Q: The target is nicotinamide-nucleotide adenylyltransferase, with this sequence: MKGLYWGRFNPPHKGHIKLVKKILSEINSLIIAVGSARHKNTKRDPFDGKERAKMLKAYLKEEGFDMKKIKIVPVPNGKSMYSSVKNVFRLCPKFDVMYADKETIIKLVNKKVEIRKIKRTGKISSTKIRDAIAKDNKWENLTGKSTAKIIRKLNGIERIKESYGK

The starting binder is a nanobody, numbered sequentially along its chain: QVQLQESGGGLVQAGGSLRLSCAASGSDFFPLYMGWYRQAPGKQRELVAAIKWNDRTKYANSVKGRFTISRDNAANTVYLQMNSLKPEDTAVYYCNVYALIPGNKSEDYWGQGTQVTVSS

Backbone model:
């Protein structure tokens, strides 16, 4: 059974890793669709999909995941939710089950696509990481060492501050 | 939105073969599911065969080994190859497409039906 997990990962964080561990306890392999792949240098999307996919790949390796079981696919947004969902189906390898938390996506496809609802728990979010970076607060403990290293290598601290108007 | 054009029905002798086609067309949609249903006189409409966007198929037990569903993704067309036809396969066959459409919707579409008659 192959699953799909669709998120932005901007940047990836410990909460994402916890969820990937849970998903892979239920299924054999996972496609991770990295959404909004062409967006970059904005407050919400400081890094593009290729940059985020690189971070996520390095982080998953750091955490000891079997990378043969994981495929990471950058997926650009369409002009609407319909177009964005269609992009997932067009651009990703075929899958059996979608892991989703947005009710609007669930209602759109659940009649013919198996959906498993995901529950985000804990206090970590990509927004908290971006906010902490912009405020010069501690942030590296919210993500992996490899993600933090890539963020610094990309001049990511300055890129995020600039997107906040600093 | 989505228009379905069915073809391939007709009269055939028992043991014969037919191939049904259903072309789905429209300005903007994505088919998640394409299938064939049938309805004999006095009976409920029943699933014959279906194929999902991920190429997984399902067949009614009564047609397994005799019927094959396939599709052409580029043409949004679904086919039903019906071999070793029996008189009990006589029915109106309906194409069904379940598709994503603009406006954050997904909907079922049905063809007009094509008669398949199998004589003994």
């Amino acid at each position: 059974m192959k699953g799909l997990y669709w998120g932005r990962f901007n940047p990836p964080h410990k909460g994402h890793i916890k969820l990937v561990k849970k998903i892979l306890s239920e299924i054999n392999s996972l496609i991770i669709a990295v959404g909004s792949a062409r967006h970059k240098n904005t407050k919400r999307d400081p890094f593009d999909g290729k940059e985020r996919a690189k971070m996520l790949k390095a982080y998953l390796k750091e955490e000891g995941f079997d990378m043969k079981k994981i495929k990471i696919v950058p997926v650009p947004n369409g002009k609407s939710m319909y177009s964005s969902v269609k992009n997932v189906f067009r651009l990703c390898p075929k899958f059996d089950v979608m892991y989703a938390d947005k009710e609007t996506i669930i209602k759109l496809v659940n009649k013919k696509v198996e959906i498993r609802k995901i529950k985000r728990t804990g206090k970590i979010s990509s927004t908290k990481i971006r906010d902490a970076i912009a405020k010069d607060n501690k942030w590296e403990n919210l993500t992996g060492k490899s993600t933090a290293k890539i963020i610094r290598k990309l001049n990511g601290i300055e890129r995020i501050k600039e997107s906040y108007g600093k | 939105q989505v228009q379905l054009q069915e073809s391939g029905g007709g009269l055939v002798q028992a043991g014969g073969s037919l191939r049904l086609s259903c072309a789905a067309s429209g300005s903007d949609f994505f088919p998640l599911y394409m299938g064939w249903y049938r309805q004999a006189p006095g009976k409920q409409r029943e699933l014959v065969a279906a194929i999902k966007w991920n190429d997984r198929t399902k067949y009614a037990n009564s047609v397994k080994g005799r019927f094959t569903i396939s599709r052409d993704n580029a043409a949004n067309t679904v086919y039903l190859q019906m071999n070793s036809l029996k008189p009990e396969d006589t029915a109106v066959y309906y194409c069904n497409v379940y598709a994503l459409i603009p406006g954050n919707k997904s909907e079922d579409y049905w063809g007009q039906g094509t008669q398949v008659t199998v004589s003994s």

A: All the structures and outcomes here are computed predictions rather than measurements, so real binding may differ.

Q: What does L100M do in the binder's CDR3?

A: The modelled interface improves, and L100M is carried forward. The leucine rests against target Y82, F89 and L108. Methionine keeps those partners and also reaches target V85. Its longer, more flexible side chain probably fits this hydrophobic helical surface more fully.

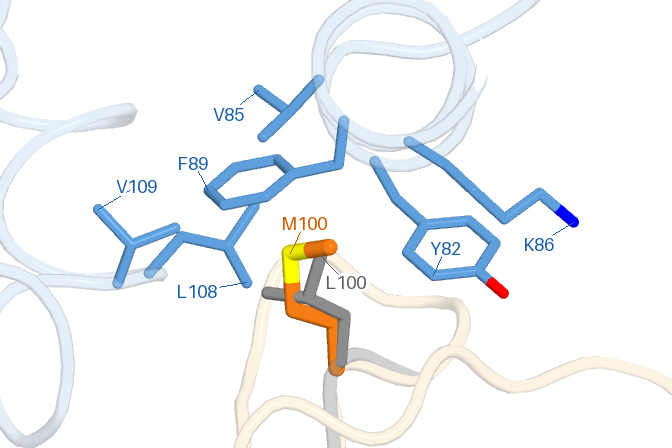
L100M among target Y82, V85, F89 and L108, with the old side chain in gray, the new one in orange and target residues in blue. Only one of the repeated predictions is pictured each time, with dashes for its possible hydrogen bonds; the description keeps to bonds found in a majority of the models.

Q: What about L32H/R56F, in CDR1 and CDR2?

A: This design ranks far lower than the best design so far and has no reliable placement on the target. Binder L32 had been touching target F89 and V109, while binder R56 formed a salt bridge with target D96. Either a more polar side chain at 32 or the missing charge at 56 could be responsible.

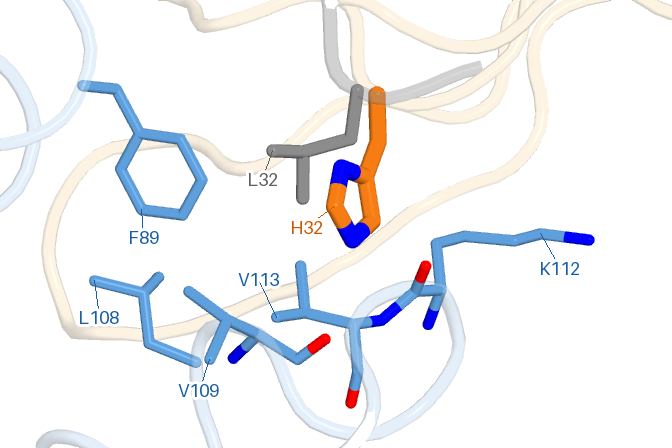
L32H overlaid on the earlier design's pose, near target F89, V109 and V113.

Q: How does F30L/N104L fare, in CDR1 and CDR3?

A: Predicted binding is reduced. At binder position 30, leucine still meets target K86 and F89 but no longer reaches R90. At 104, a hydrogen bond to the backbone of target Y82 gives way to contact with target M81. Binder M100 also shifts from target F89 to K86. This design alone cannot show which mutation is costly.

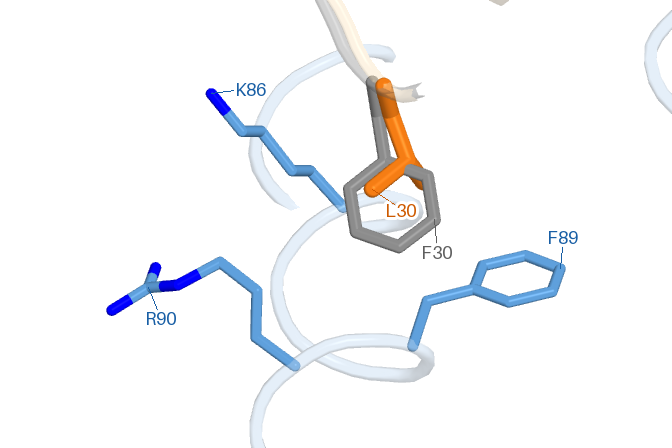
F30L beside target K86, F89 and R90.

Q: And N104L by itself?

A: Predicted binding is essentially unchanged, and the mutation is not kept. The leucine lies against target M81, Y82 and L108, which may make up for the asparagine's lost hydrogen bond. That points to F30L as the likely liability in the previous pair, perhaps because leucine covers less of the target helix than an aromatic ring does.

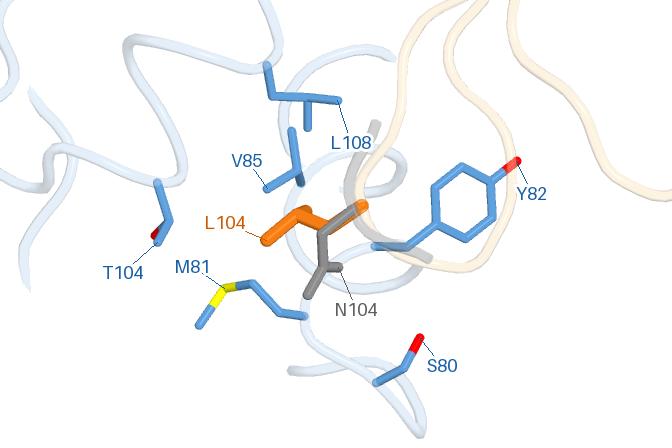
N104L with target M81, Y82 and L108.

Q: What happens with N104F at the same site?

A: The modelled interface deteriorates. Phenylalanine touches target M81 and L108 and, like leucine, gives up the hydrogen bond to the backbone of target Y82. Unlike leucine, it makes no replacement contact with Y82, so the rigid ring may be a poorer fit for this space.

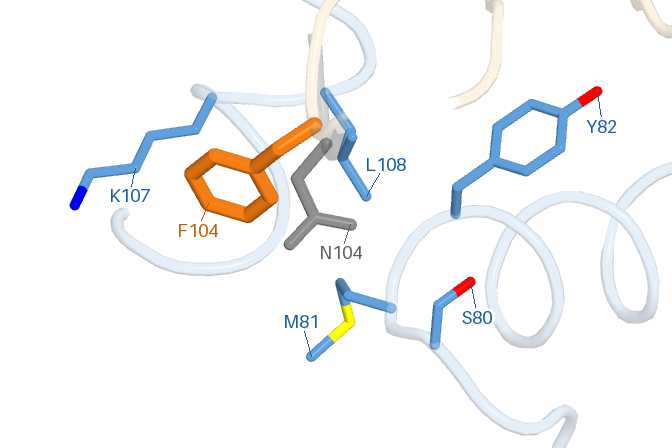
N104F near target M81, Y82 and L108.

Q: What does L32K do in CDR1?

A: The design ranks far lower, and the prediction no longer settles on a binding pose. Binder L32 sits against the nonpolar side chains of target F89 and V109, where burying a charge is likely to be costly. Target K112 is also nearby and could repel a lysine. A need for a hydrophobic residue here would fit the earlier design containing L32H as well.

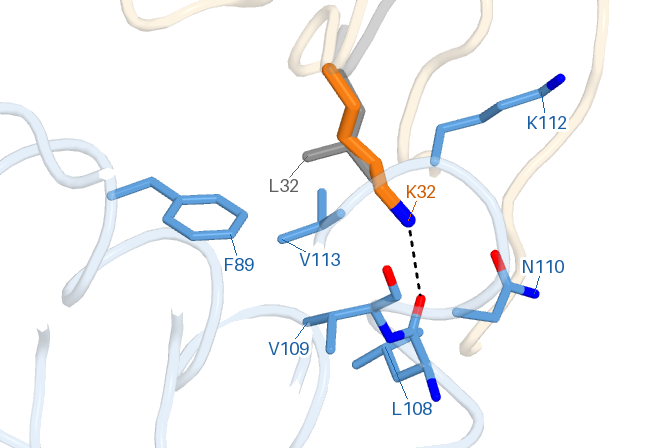
L32K with target F89, V109 and K112.

Q: How about P102L in CDR3?

A: It is predicted to bind much more weakly. Both proline and leucine contact target Y82, so the local contact does not explain the drop. Elsewhere, binder D28 gains a backbone hydrogen bond to Y82, but binder F30 loses target R90 and binder K52 loses its hydrogen bond to the backbone of target K112. Proline's ring restricts the backbone and may hold CDR3 in a shape that suits the wider interface.

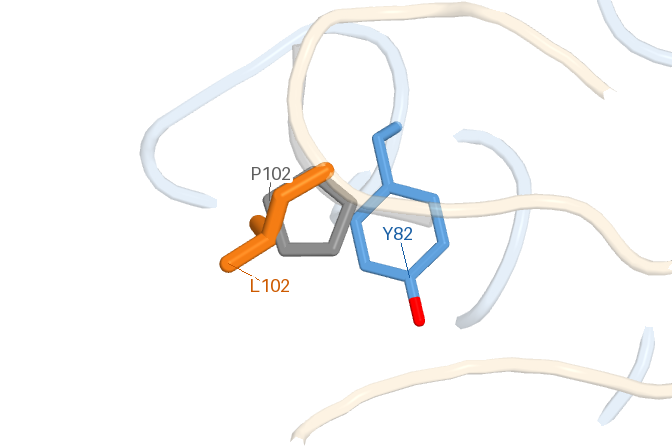
P102L next to target Y82.

Q: What comes of L32F/Y98F, in CDR1 and CDR3?

A: This pair ranks lower. Binder F32 keeps target F89 and V109 and adds V113, while binder F98 keeps target K112 and trades K111 for N110. Binder M100 picks up target K86, but binder F30 parts from target K86 and R90, and binder K52 loses its bond to the K112 backbone. The binder may be settling differently, though the added bulk at 32 cannot be separated from the missing hydroxyl at 98.

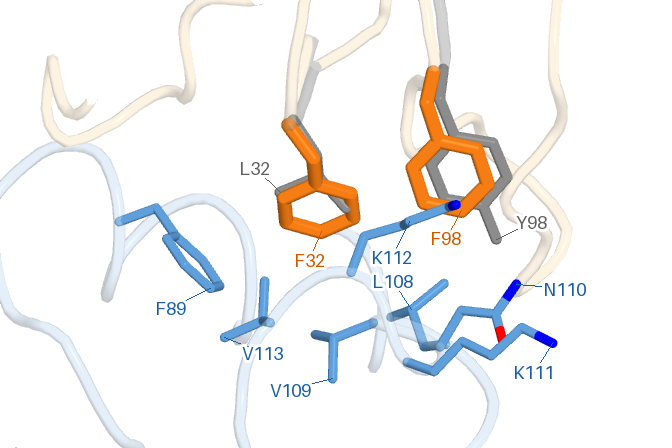
L32F/Y98F among target F89, V109, N110, K111, K112 and V113.

Q: And W53D/I101L, in CDR2 and CDR3?

A: Predicted binding is sharply reduced, with no dependable model of the complex. Binder W53 had been lying against target F89, K94 and F95, with a backbone hydrogen bond to K94, whereas binder I101 only grazed target Y82. Exchanging a broad aromatic ring for a small charged group seems the likelier cause, but neither mutation is tested alone.

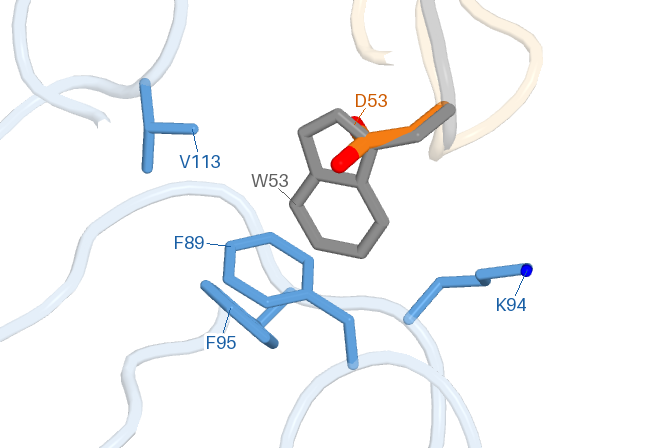
W53D superimposed on the earlier design's pose, with target F89, K94 and F95.

Q: What is the effect of D28W in CDR1?

A: The design falls far lower in the ranking, and its position on the target becomes uncertain. Binder D28 had been touching and hydrogen bonding to target Y82 while forming a salt bridge with target K86. Tryptophan is much bulkier and has no negative charge, so it probably cannot take over that role.

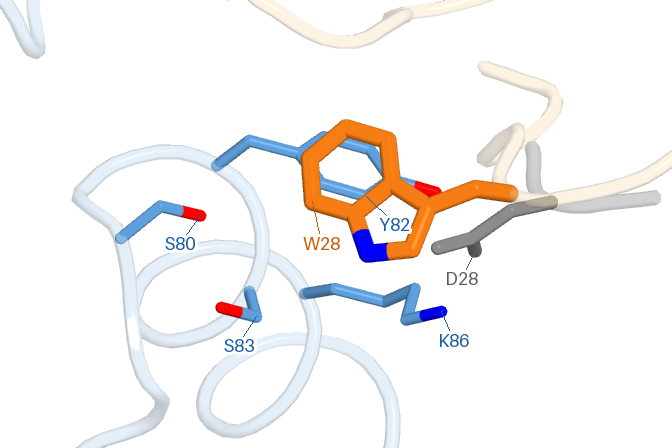
D28W placed on the earlier design's pose, near target Y82 and K86.

Q: What about Y33A, also in CDR1?

A: This design is predicted to bind more tightly, making Y33A/L100M the best design so far. Alanine still contacts target K112, as the tyrosine did, and neighbouring binder L32 now reaches K112 too. Removing the large ring may let that lysine settle closer against the loop.

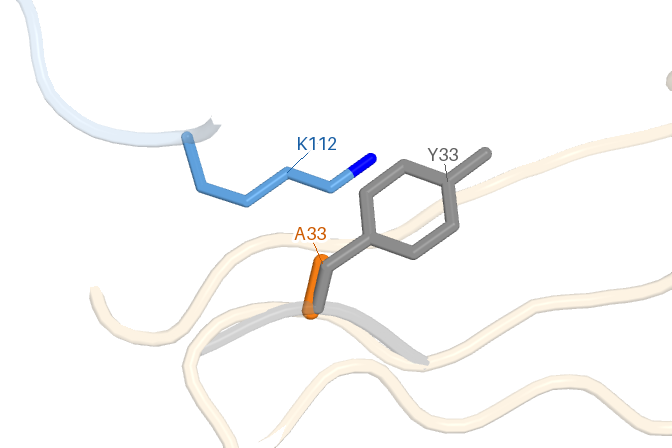
Y33A beside target K112.

Q: How does N104L behave on this new background?

A: It ranks about the same, so the asparagine stays. Here binder N104 touches target M81 and hydrogen bonds to the backbone of target Y82. Leucine lies against both without the hydrogen bond, and binder D55 gains packing against target K94. Once more, nonpolar contact seems to be a roughly even trade for the polar bond.

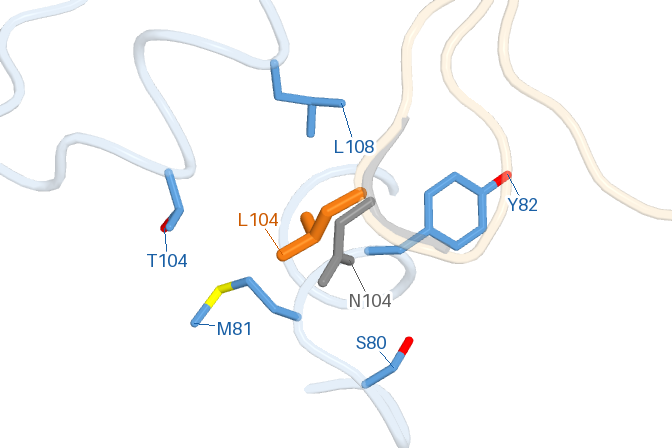
N104L alongside target M81, Y82 and L108.

Q: What does D28K/S106A do, in CDR1 and CDR3?

A: The modelled interface deteriorates greatly. Binder K28 still touches target Y82 but loses the hydrogen bond to it and the salt bridge to target K86, which now has a like charge nearby. Binder A106 contacts target L108 without serine's hydrogen bond to its backbone. New contacts from binder W53 to target V113 and binder M100 to target K86 apparently do not compensate. Either mutation could contribute.

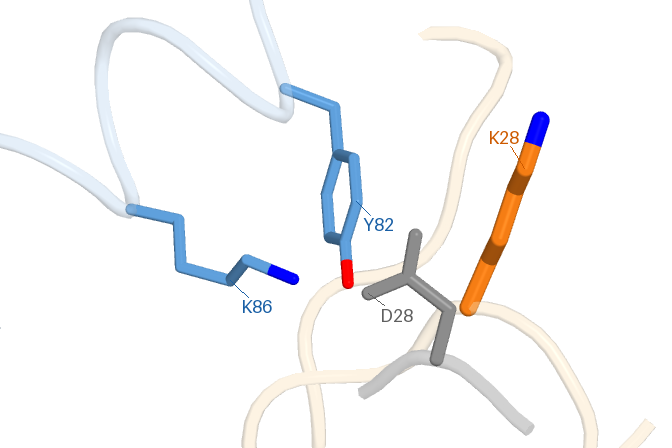
D28K with target Y82 and K86.

Q: And D28F alone?

A: Predicted binding is greatly reduced. Phenylalanine makes only a backbone hydrogen bond to target Y82, and the salt bridge to target K86 is gone, although binder W53 gains target V113. With tryptophan, lysine and phenylalanine all appearing in much poorer designs, position 28 seems to need a small acidic side chain.

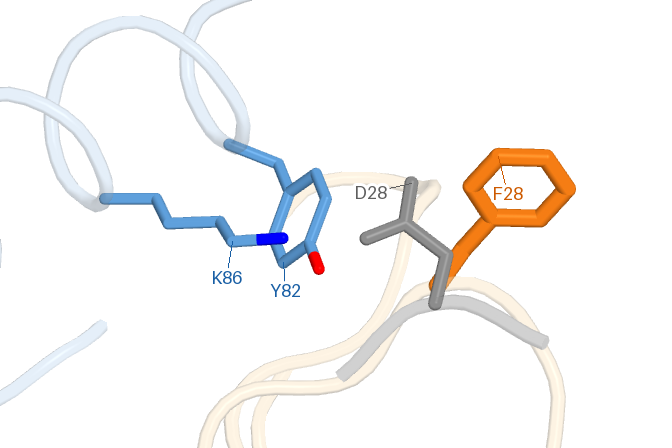
D28F near target Y82 and K86.

Q: How does N54F/N104R fare, in CDR2 and CDR3?

A: It ranks far lower, and no trustworthy bound arrangement emerges. Both binder asparagines had been hydrogen bonding to the target backbone, N54 at F95 and N104 at Y82, while touching target K94 and M81 respectively. N104L suggests that the bond at 104 is replaceable. The cause may therefore be the change at 54, or arginine's size and charge at 104.

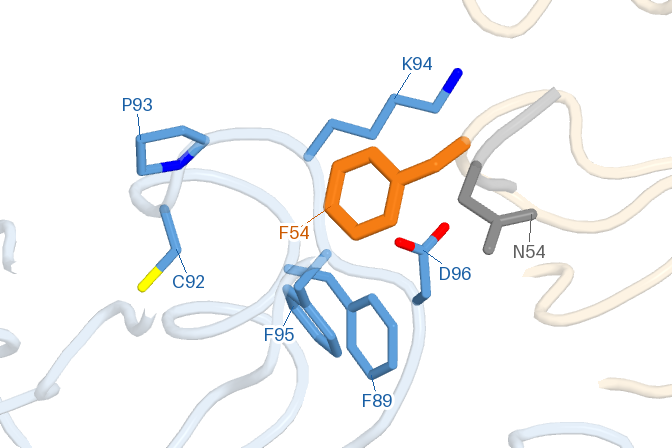
N54F overlaid on the earlier design's pose, with target K94, F95 and D96.

Q: What happens with F29Y/G103A, in CDR1 and CDR3?

A: Predicted binding is improved, and both mutations join the best design so far. The contacts do not explain why. Binder Y29 makes the same backbone hydrogen bond to target Y82 as F29, and neither glycine nor alanine at 103 touches the target consistently. Alanine might stiffen CDR3, or tyrosine's hydroxyl might suit its surroundings, but neither can be credited separately.

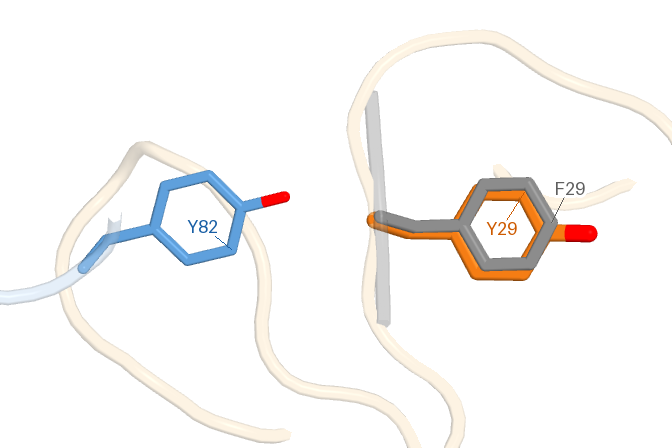
F29Y next to target Y82.

Q: What about W53K/D108Y, in CDR2 and CDR3?

A: The design is predicted to bind far more weakly and cannot be placed on the target with confidence. It removes both the binder tryptophan that covers target F89, K94 and F95 and the binder aspartate that pairs with target K111. Either loss may matter, though the result resembles that of the other design with a charge at position 53.

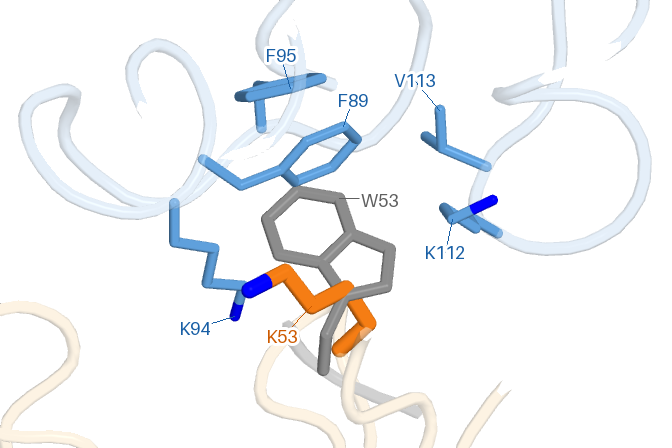
W53K superimposed on the earlier design's pose, near target F89, K94 and F95.

Q: Which design comes out best overall?

A: F29Y/Y33A/L100M/G103A ranks far higher than the starting nanobody, and its interface is predicted with confidence. Its sequence is: QVQLQESGGGLVQAGGSLRLSCAASGSDYFPLAMGWYRQAPGKQRELVAAIKWNDRTKYANSVKGRFTISRDNAANTVYLQMNSLKPEDTAVYYCNVYAMIPANKSEDYWGQGTQVTVSS

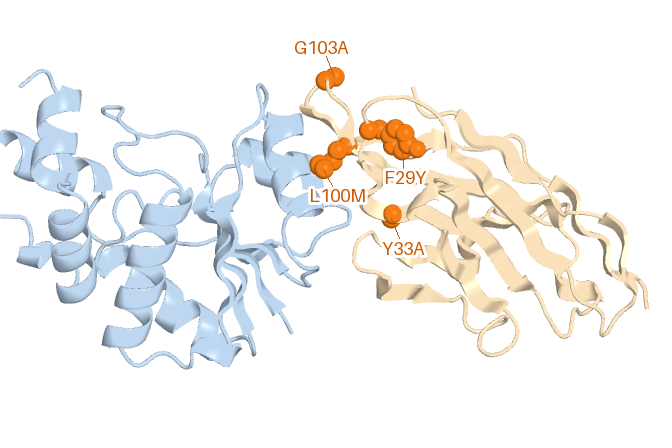
The whole final complex, with the target in pale blue, the binder in pale orange and the side chains of F29Y/Y33A/L100M/G103A as orange spheres.

Q: What does this target want from a binder?

A: The predictions favor well-fitted nonpolar cover for target Y82, V85, F89, L108 and V109. On the binder, that means methionine at 100 and leucine at 32, probably supported by aromatic rings at 30 and 53. They also favor a small side chain at 33, facing target K112, and proline at 102. Binder Y29 and A103 help when introduced together, for reasons that remain unclear.

Around that patch, the target offers lysines and exposed backbone. The clearest preference is for aspartate at binder position 28, engaging target Y82 and K86. The best design also retains salt bridges from binder D55, R56 and D108 to target K94, D96 and K111 respectively, and hydrogen bonds from binder K52, N54 and S106 to the target backbone, although their individual value is not isolated. Binder position 104 accepts asparagine or leucine about equally.

The predictions argue against bulky or positive residues at binder position 28, lysine at 32, leucine at 102 and phenylalanine at 104. Less directly, they also disfavor leucine at 30 and a charge at 53.